# Side-chain swaps in a minibinder for a cyanobacterial aspartyl protease

The starting design was a largely helical, 87-residue minibinder set against strands and loops of an aspartyl protease from Cyanophyceae. All structures and binding effects described here were computed, and none was tested experimentally.

Target sequence: MIEGYFGENGQLFFEIELVTNDGLNLAVDALFDSGFAGFMAINTQDLDGLEWLYSGEEMLRTAKGESKFQIYLGQVILDGKQYQIPVNVGKGINEILLGSEWLKLLRLVVDFPENILTLG

Starting design: RRPLTAEEARAFVRERLERRYGGMDREAALRKLEANASRIPPAAVEDLRAIIETGTDEAVDIFAERNGDKIERNYHFVLDQKERRAQ

Predicted starting complex, target first:
């Protein structure tokens, strides 16, 4: 179980780790977005230095309509466990997103009054 | 993007080592490294093993020099991500 934090506008942020090509983790803040029907999304520029394997393309419906995303096989660490997941990559993504596919594996707890935010 | 000083690179690598191996004894850290060795360049595995076994700044500096371009990109990845979020 990891503890997250609420953003100024009530966003759900979690610190996760990306496995990089130098063999060490890269700690990043990710935004949990239940409206994203995937595991993770990143900006195209964020691929530089990660050396993840390209796995194809997919058309996904977003709040702005349908968009084409490149799919990479990503390696992330969450709650001390390493996961190999499909990662959507595209332009115009300003946050590292965690999507609803994580909820098939992990429990999300959101409690604004008690200031509790956990995933795990 | 500017190059990192040796001090910045060492500090950044030590922070990442603490996140991945902090709180582990040497044997546990070595087991974790070996479990992921097939996903890591062999030279990086050797340098990380030396860091875990010795704990010295010299071993960290060797890793930082050998992986300098990647460390610089990863350092700026974190800064750029934080700047995008702050906007």
């Amino acid at each position: 179980m990891i503890e997250g934090y609420f953003g100024e506008n009530g966003q759900l942020f979690f610190e996760i780790e990306l496995v990089t090509n130098d063999g060490l983790n890269l700690a990043v803040d990710a935004l949990f977005d239940s409206g994203f029907a995937g595991f993770m999304a990143i900006n195209t520029q964020d691929l530089d230095g990660l050396e993840w394997l390209y796995s194809g393309e997919e058309m996904l419906r977003t709040a702005k309509g349908e968009s084409k995303f490149q799919i990479y096989l990503g390696q992330v660490i969450l709650d001390g466990k390493q996961y190999q997941i499909p990662v959507n990559v595209g332009k115009g993504i300003n946050e590292i997103l965690l999507g609803s596919e994580w909820l098939k594996l992990l429990r999300l707890v959101v409690d604004f009054p008690e200031n509790i935010l956990t995933l795990g | 993007r500017r190059p990192l000083t040796a001090e910045e690179a060492r500090a950044f690598v030590r922070e990442r080592l603490e996140r991945r191996y902090g709180g582990m004894d040497r044997e546990a850290a070595l087991r974790k490294l070996e479990a992921n060795a097939s996903r890591i360049p062999p030279a990086a595995v050797e340098d990380l093993r030396a860091i875990i076994e010795t704990g010295t700044d010299e071993a960290v500096d060797i890793f930082a020099e050998r992986n300098g371009d990647k460390i610089e990109r990863n350092y700026h990845f974190v800064l750029d991500q934080k700047e995008r979020r702050a906007q």

The binder's first helix lay along target residues 20 to 27, with its Arg16 reaching the protease's Thr20 and Asp22. Its fourth helix placed Phe77 on a hydrophobic target patch formed by Leu18, Leu26, Val28 and Ile96.

## 1. Positions 17 and 46

The first mutant changed binder leucine 17 to isoleucine and glutamate 46 to alanine. Only the leucine had steadily touched the target, at Leu24. Predicted binding was essentially unchanged, and neither swap was kept. Isoleucine, similarly hydrophobic, preserved that contact.

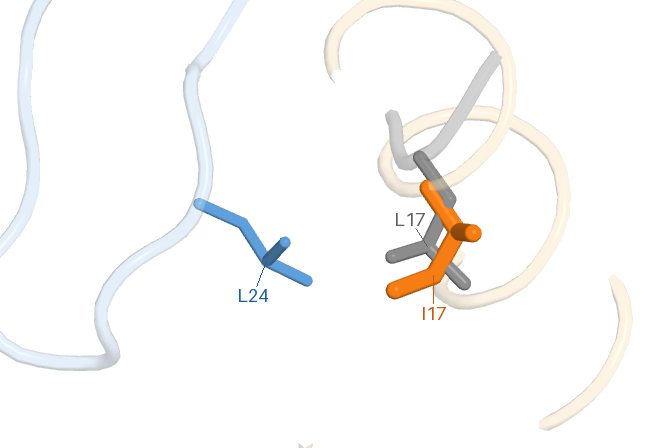
Leucine 17 to isoleucine beside target Leu24, with the old side chain gray, the new orange and target residues blue. Here and below, any dashes link polar atoms that lie close in one sampled model; some don't hold up in repeat predictions, and the text doesn't count them.

## 2. Positions 40, 44 and 67

Isoleucine 40 to arginine, alanine 44 to arginine and asparagine 67 to valine altered residues bordering target Asp22 and Gly23. Predicted affinity fell sharply. No reliable complex emerged, perhaps because the long arginines crowded this loop.

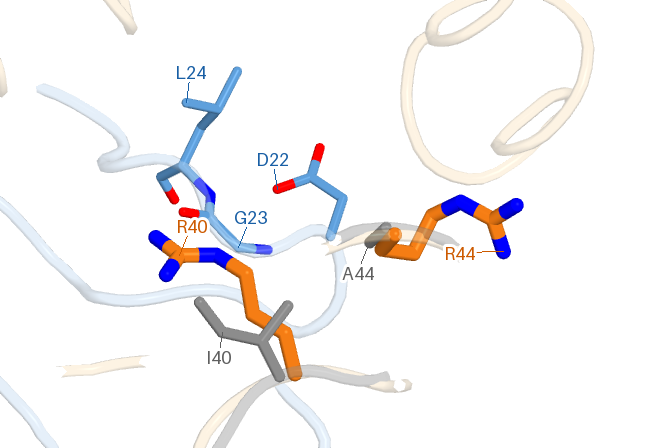
Isoleucine 40 and alanine 44 to arginine, overlaid on the earlier pose near target Asp22, Gly23 and Leu24.

## 3. Positions 19, 48 and 85

This mutant combined arginine 19 to lysine, leucine 48 to tyrosine and arginine 85 to alanine. The arginines had formed salt bridges with target Glu15 and Asp29, respectively, while the leucine met Gly23 and Leu24. The combination was predicted to be severely damaging. Its placement was uncertain; lost charge pairing or tyrosine's bulk could have been responsible.

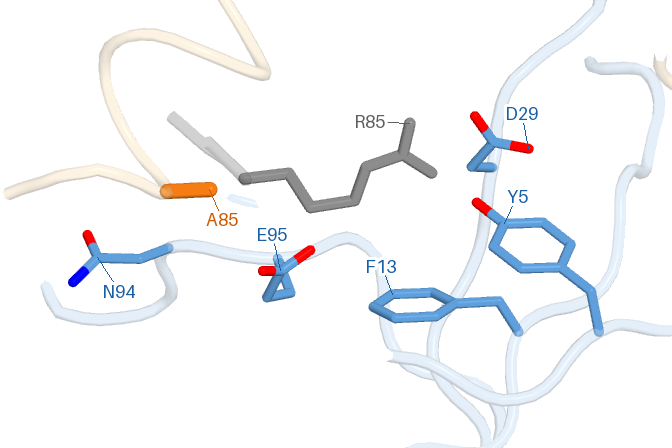
Arginine 85 to alanine near target Tyr5, Phe13 and Asp29.

## 4. Positions 16, 39 and 85

Arginine 16 to valine, arginine 39 to glutamate and arginine 85 to tyrosine replaced side chains that respectively paired with target Asp22, grazed Gln82 and paired with Asp29. The result was a far poorer predicted binder. It could not be placed confidently, plausibly because it shed positive charge opposite an acidic surface.

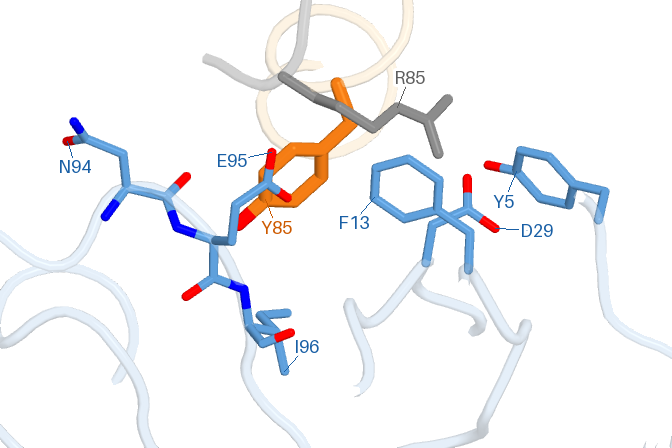
Arginine 85 to tyrosine, overlaid on the earlier pose near target Tyr5, Phe13 and Asp29.

## 5. Positions 1 and 39

Arginine 1 to methionine and arginine 39 to lysine affected loop residues that only brushed target Asp48 and Gln82. The pair was predicted to be tolerated, without gain, and was not adopted. Methionine found no steady partner and lysine grazed target Asn21, suggesting peripheral roles.

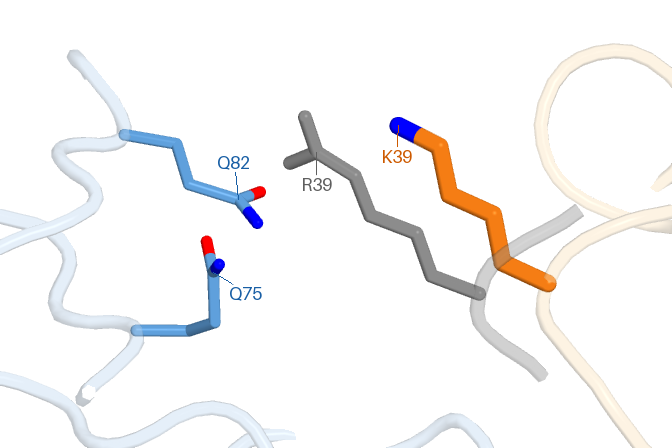
Arginine 39 to lysine, with target Gln75 and Gln82.

## 6. Positions 17, 39 and 44

Next came leucine 17 to valine, arginine 39 to proline and alanine 44 to serine. The leucine had rested on target Leu24; the others skimmed Gln82 and Asp22. Predicted binding was reduced. None of the replacements held a steady contact, and valine was possibly too short to reach target Leu24.

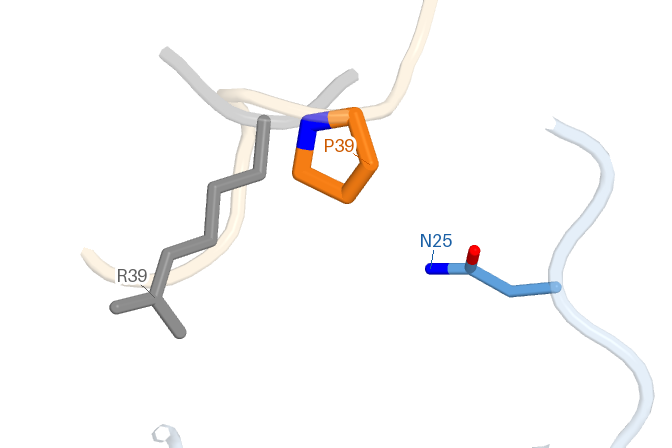
Arginine 39 to proline, with target Asn25 and the old binder overlaid on the new pose.

## 7. Positions 63, 71 and 85

Phenylalanine 63 to tyrosine and isoleucine 71 to lysine, both near target Asp22, accompanied arginine 85 to lysine. That arginine had engaged target Tyr5, Phe13, Asp29 and Glu95. These swaps were expected to hurt greatly. No dependable structure explained why, although retaining charge at position 85 was insufficient here.

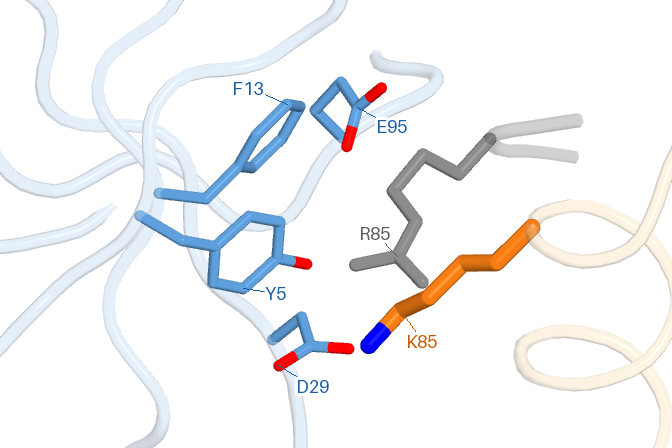
Arginine 85 to lysine, overlaid on the earlier pose near target Tyr5, Phe13 and Asp29.

## 8. Positions 16 and 41

Arginine 16 to asparagine was paired with proline 41 to serine. The arginine had bonded to target Thr20, Asp22 and the Leu24 and Asn25 backbone; the proline grazed Asn21. Predicted affinity fell. Asparagine merely rested against target Leu24 and Asn25, and serine's new hydrogen bonds to Asn21 apparently could not compensate.

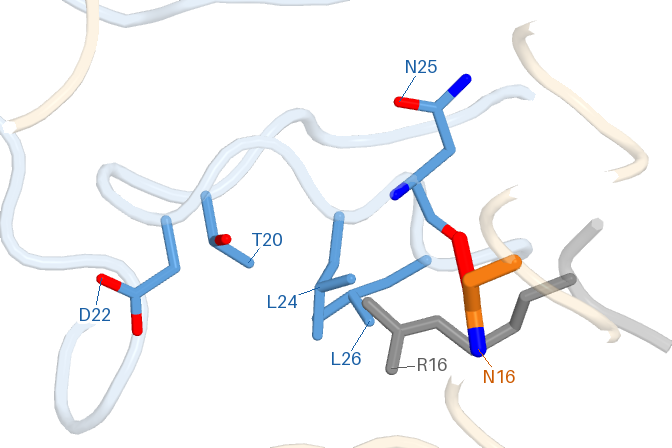
Arginine 16 to asparagine among target Thr20, Asp22, Leu24 and Asn25.

## 9. Positions 20 and 77

Arginine 20 to histidine replaced a hydrogen-bond partner of target Asn25, while phenylalanine 77 to tyrosine altered the ring on the hydrophobic patch. This mutant was a poorer predicted binder. Its pose was unresolved, but histidine's shorter reach or a buried hydroxyl might have contributed.

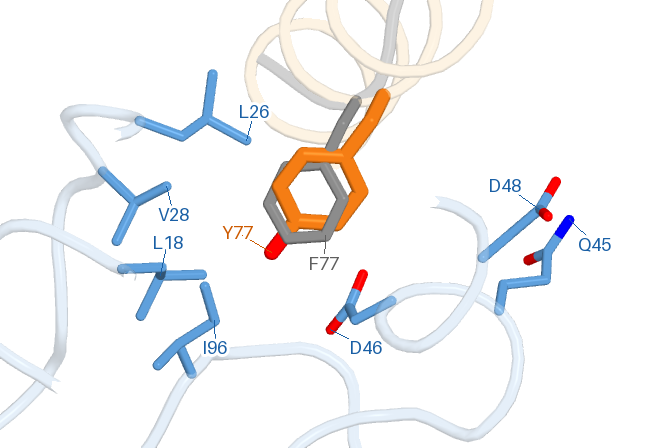
Phenylalanine 77 to tyrosine near target Leu18, Leu26, Val28 and Ile96.

## 10. Positions 78 and 85

Valine 78 to phenylalanine and arginine 85 to alanine changed partners of target Leu26 and Asp29, respectively. Predicted binding was greatly reduced, leaving the starting sequence as the working design. No convincing pose emerged. Every mutant lacking binder Arg85 had so far fared badly, implicating it without isolating it.

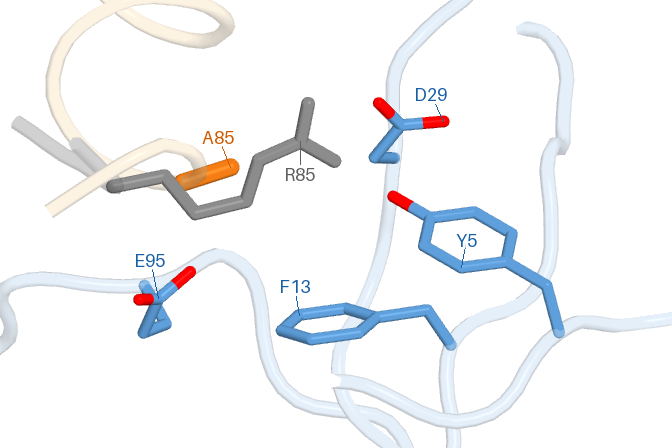
Arginine 85 to alanine beside target Tyr5, Phe13, Asp29 and Glu95.

## 11. Positions 48, 78 and 83

Leucine 48 to glutamine, valine 78 to glutamine and glutamate 83 to valine came together. The leucine had touched target Gly23 and Leu24, the valine Leu26, and the glutamate nothing consistently. Predicted affinity rose, and this became the working design.

Binder Gln48 and Gln78 hydrogen-bonded to the target backbone at Asp22 and Ala27, respectively, while still touching Leu24 and Leu26. Their amides probably suited these exposed backbone groups. Binder Val83 made no steady contact, though removing an acid may have eased repulsion.

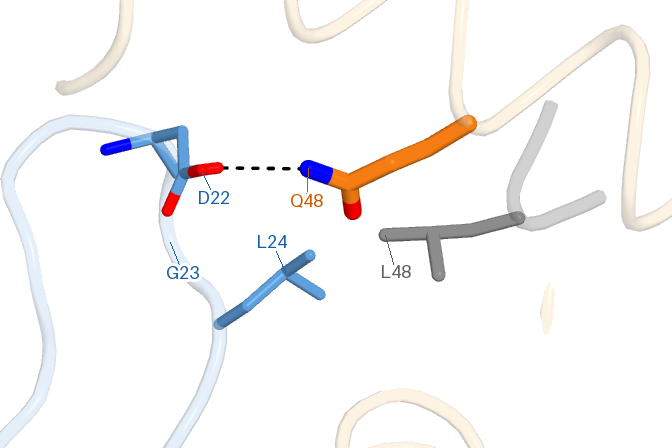
Leucine 48 to glutamine beside target Asp22, Gly23 and Leu24.

## 12. Positions 77 and 81

Phenylalanine 77 to methionine and glutamine 81 to lysine altered successive turns of the fourth helix. The ring had contacted target Leu18, Leu26, Val28 and Asp46, and the glutamine Val28 and Ile96. Predicted binding improved, and both swaps were carried forward.

Methionine lay against target Leu26, Asp46 and Leu50. Lysine kept the glutamine's packing and added a salt bridge to target Asp46 and a main-chain hydrogen bond with Asp29. Its hydrocarbon stem and charged tip plausibly matched a greasy patch with an acidic rim.

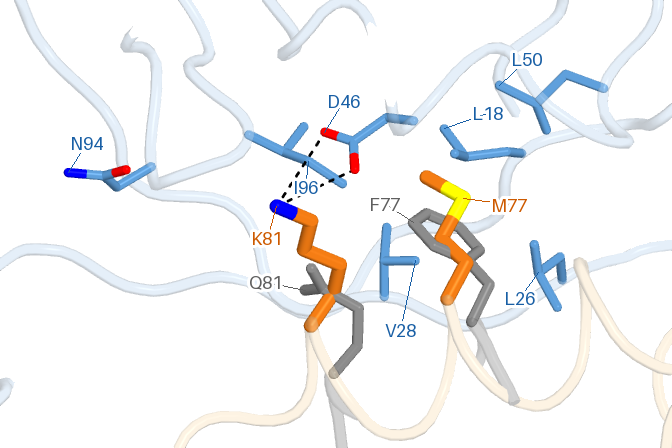
Phenylalanine 77 to methionine and glutamine 81 to lysine near target Leu26, Val28, Asp46 and Ile96.

## 13. Positions 44 and 73

Alanine 44 to arginine and arginine 73 to histidine changed residues resting on target Asp22 and Asp48. Predicted affinity dropped steeply. As before with arginine at 44, no trustworthy complex appeared, suggesting limited room, although lost charge at 73 could also have mattered.

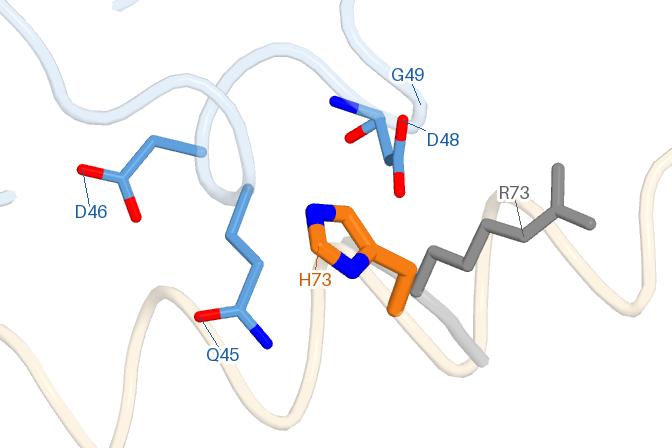
Arginine 73 to histidine near target Asp46, Asp48 and Gly49.

## 14. Positions 16, 48 and 70

Arginine 16 to histidine, glutamine 48 to arginine and lysine 70 to threonine followed. The first two had hydrogen-bonded around the target's Asp22 loop, and the lysine had bridged Asp22 and Glu51. The set was predicted to be highly damaging. With the pose uncertain, disruption of this polar network was only a likely explanation.

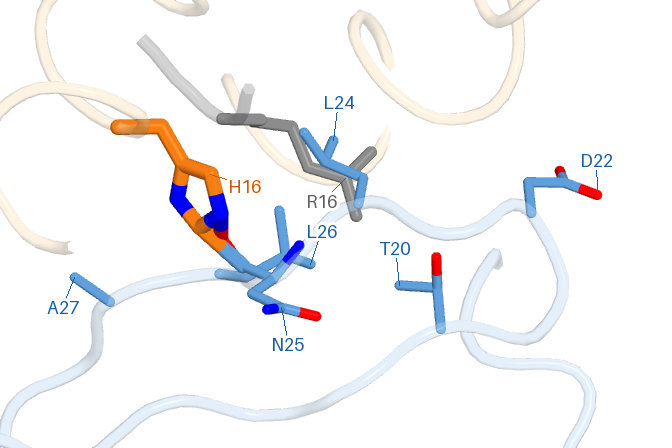
Arginine 16 to histidine among target Thr20, Asp22, Leu24 and Asn25.

## 15. Positions 48, 74 and 83

This mutant carried glutamine 48 to tyrosine, asparagine 74 to methionine and valine 83 to tryptophan. The amides had bonded to the target backbone at Asp22 and Gly49, and the valine by now met Tyr5, Phe13 and Asp29. It was a much poorer predicted binder. No pose was secure, possibly because the larger side chains overfilled the interface.

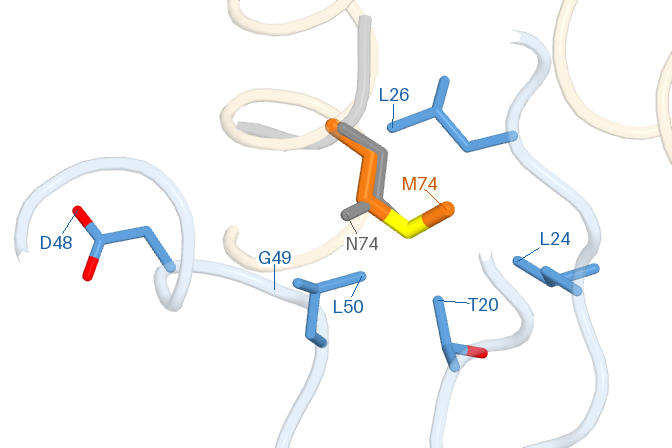
Asparagine 74 to methionine near target Leu26, Gly49 and Leu50.

## 16. Positions 16 and 40

Arginine 16 to asparagine returned, now with isoleucine 40 to methionine. The arginine had hydrogen-bonded to target Thr20, Leu24 and Asn25, and the isoleucine touched Asp22. The swaps were expected to help and joined the working design.

Asparagine nestled against target Leu24, Asn25 and Leu26, while methionine only skimmed the adjacent loop. Binder Arg19 traded its salt bridge to target Glu15 for a hydrogen bond to the Asn25 backbone. Given mutant 8, asparagine's value seemingly depended on the surrounding swaps.

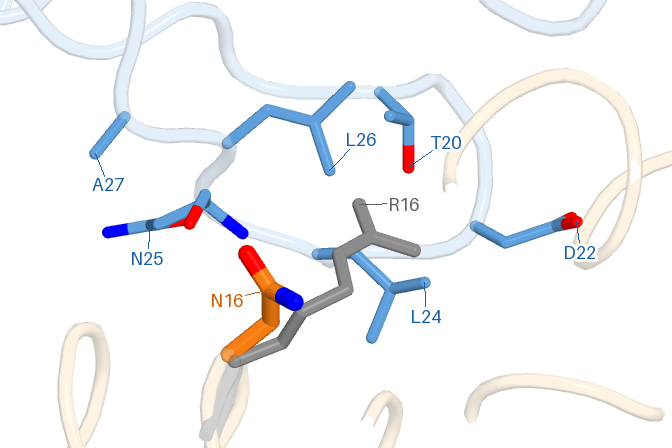
Arginine 16 to asparagine beside target Leu24, Asn25 and Leu26.

## 17. Positions 70, 73 and 81

Lysine 70 to threonine, arginine 73 to glutamate and lysine 81 to glutamate replaced basic residues contacting target Asp22, Glu51, Asp48 and Asp46. Predicted binding was drastically reduced. The binder had no clear placement, most likely through repulsion between acids.

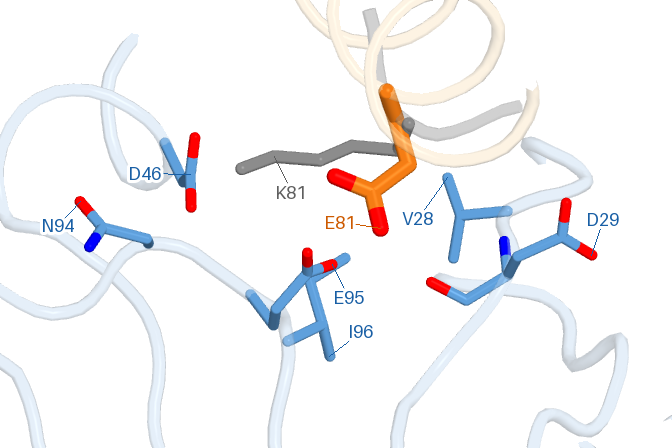
Lysine 81 to glutamate, overlaid on the earlier pose near target Val28, Asp29 and Asp46.

## 18. Positions 74 and 85

Asparagine 74 to leucine changed a partner of target Leu26 and Gly49, and arginine 85 to phenylalanine a partner of Tyr5. Predicted affinity stayed about level, so the working design stood. Leucine's added packing on target Thr20 and Leu50 perhaps offset a lost hydrogen bond. Phenylalanine still met target Tyr5, and the arginine it replaced no longer had a salt bridge to lose.

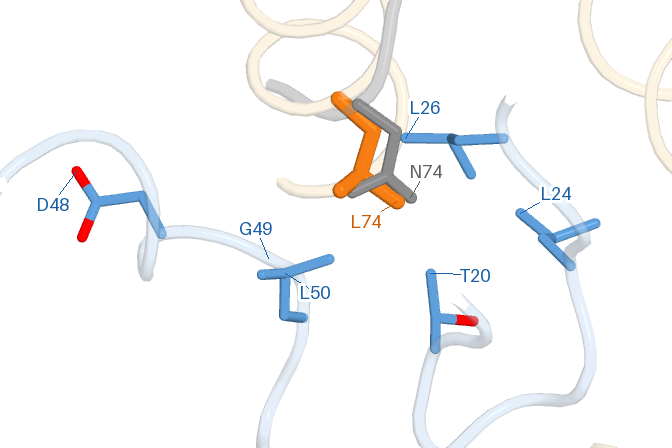
Asparagine 74 to leucine among target Thr20, Leu26, Gly49 and Leu50.

## The resulting design

Mutant 16, which inherited the swaps of mutants 11 and 12, was the best overall and a far better predicted binder than the start.

Final sequence: RRPLTAEEARAFVRENLERRYGGMDREAALRKLEANASRMPPAAVEDQRAIIETGTDEAVDIFAERNGDKIERNYHMQLDKKVRRAQ

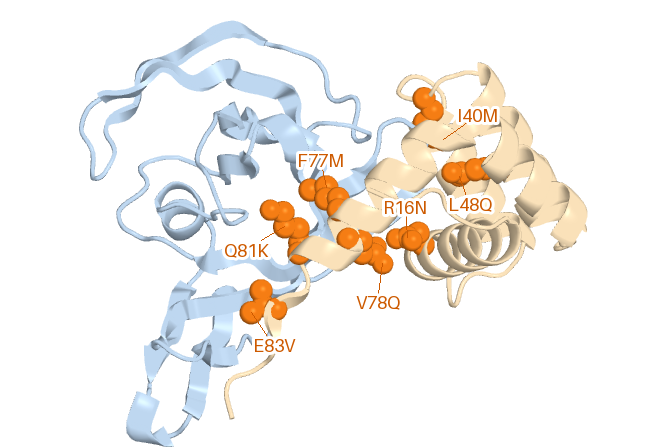
The final complex, with the target pale blue, the binder pale orange and swapped side chains as orange spheres.

The predictions favored covering the target's hydrophobic residues while satisfying nearby acids and backbone groups, although no swap was tested alone. On the binder, this meant nonpolar Leu17 and Phe63 against target Leu24, Met77 against target Leu18 and Leu50, and Val83 against target Tyr5 and Phe13. It also meant glutamines at 48 and 78 and arginines at 19 and 20 for backbone hydrogen bonds, with basic residues at 70, 73 and 81 facing the acidic rim.

Binder positions 16 and 85 appeared to accept replacement only after other contacts had developed. The predictions disfavored combinations that put bulky residues at 44 or 48 or stripped positive charge from the fourth helix.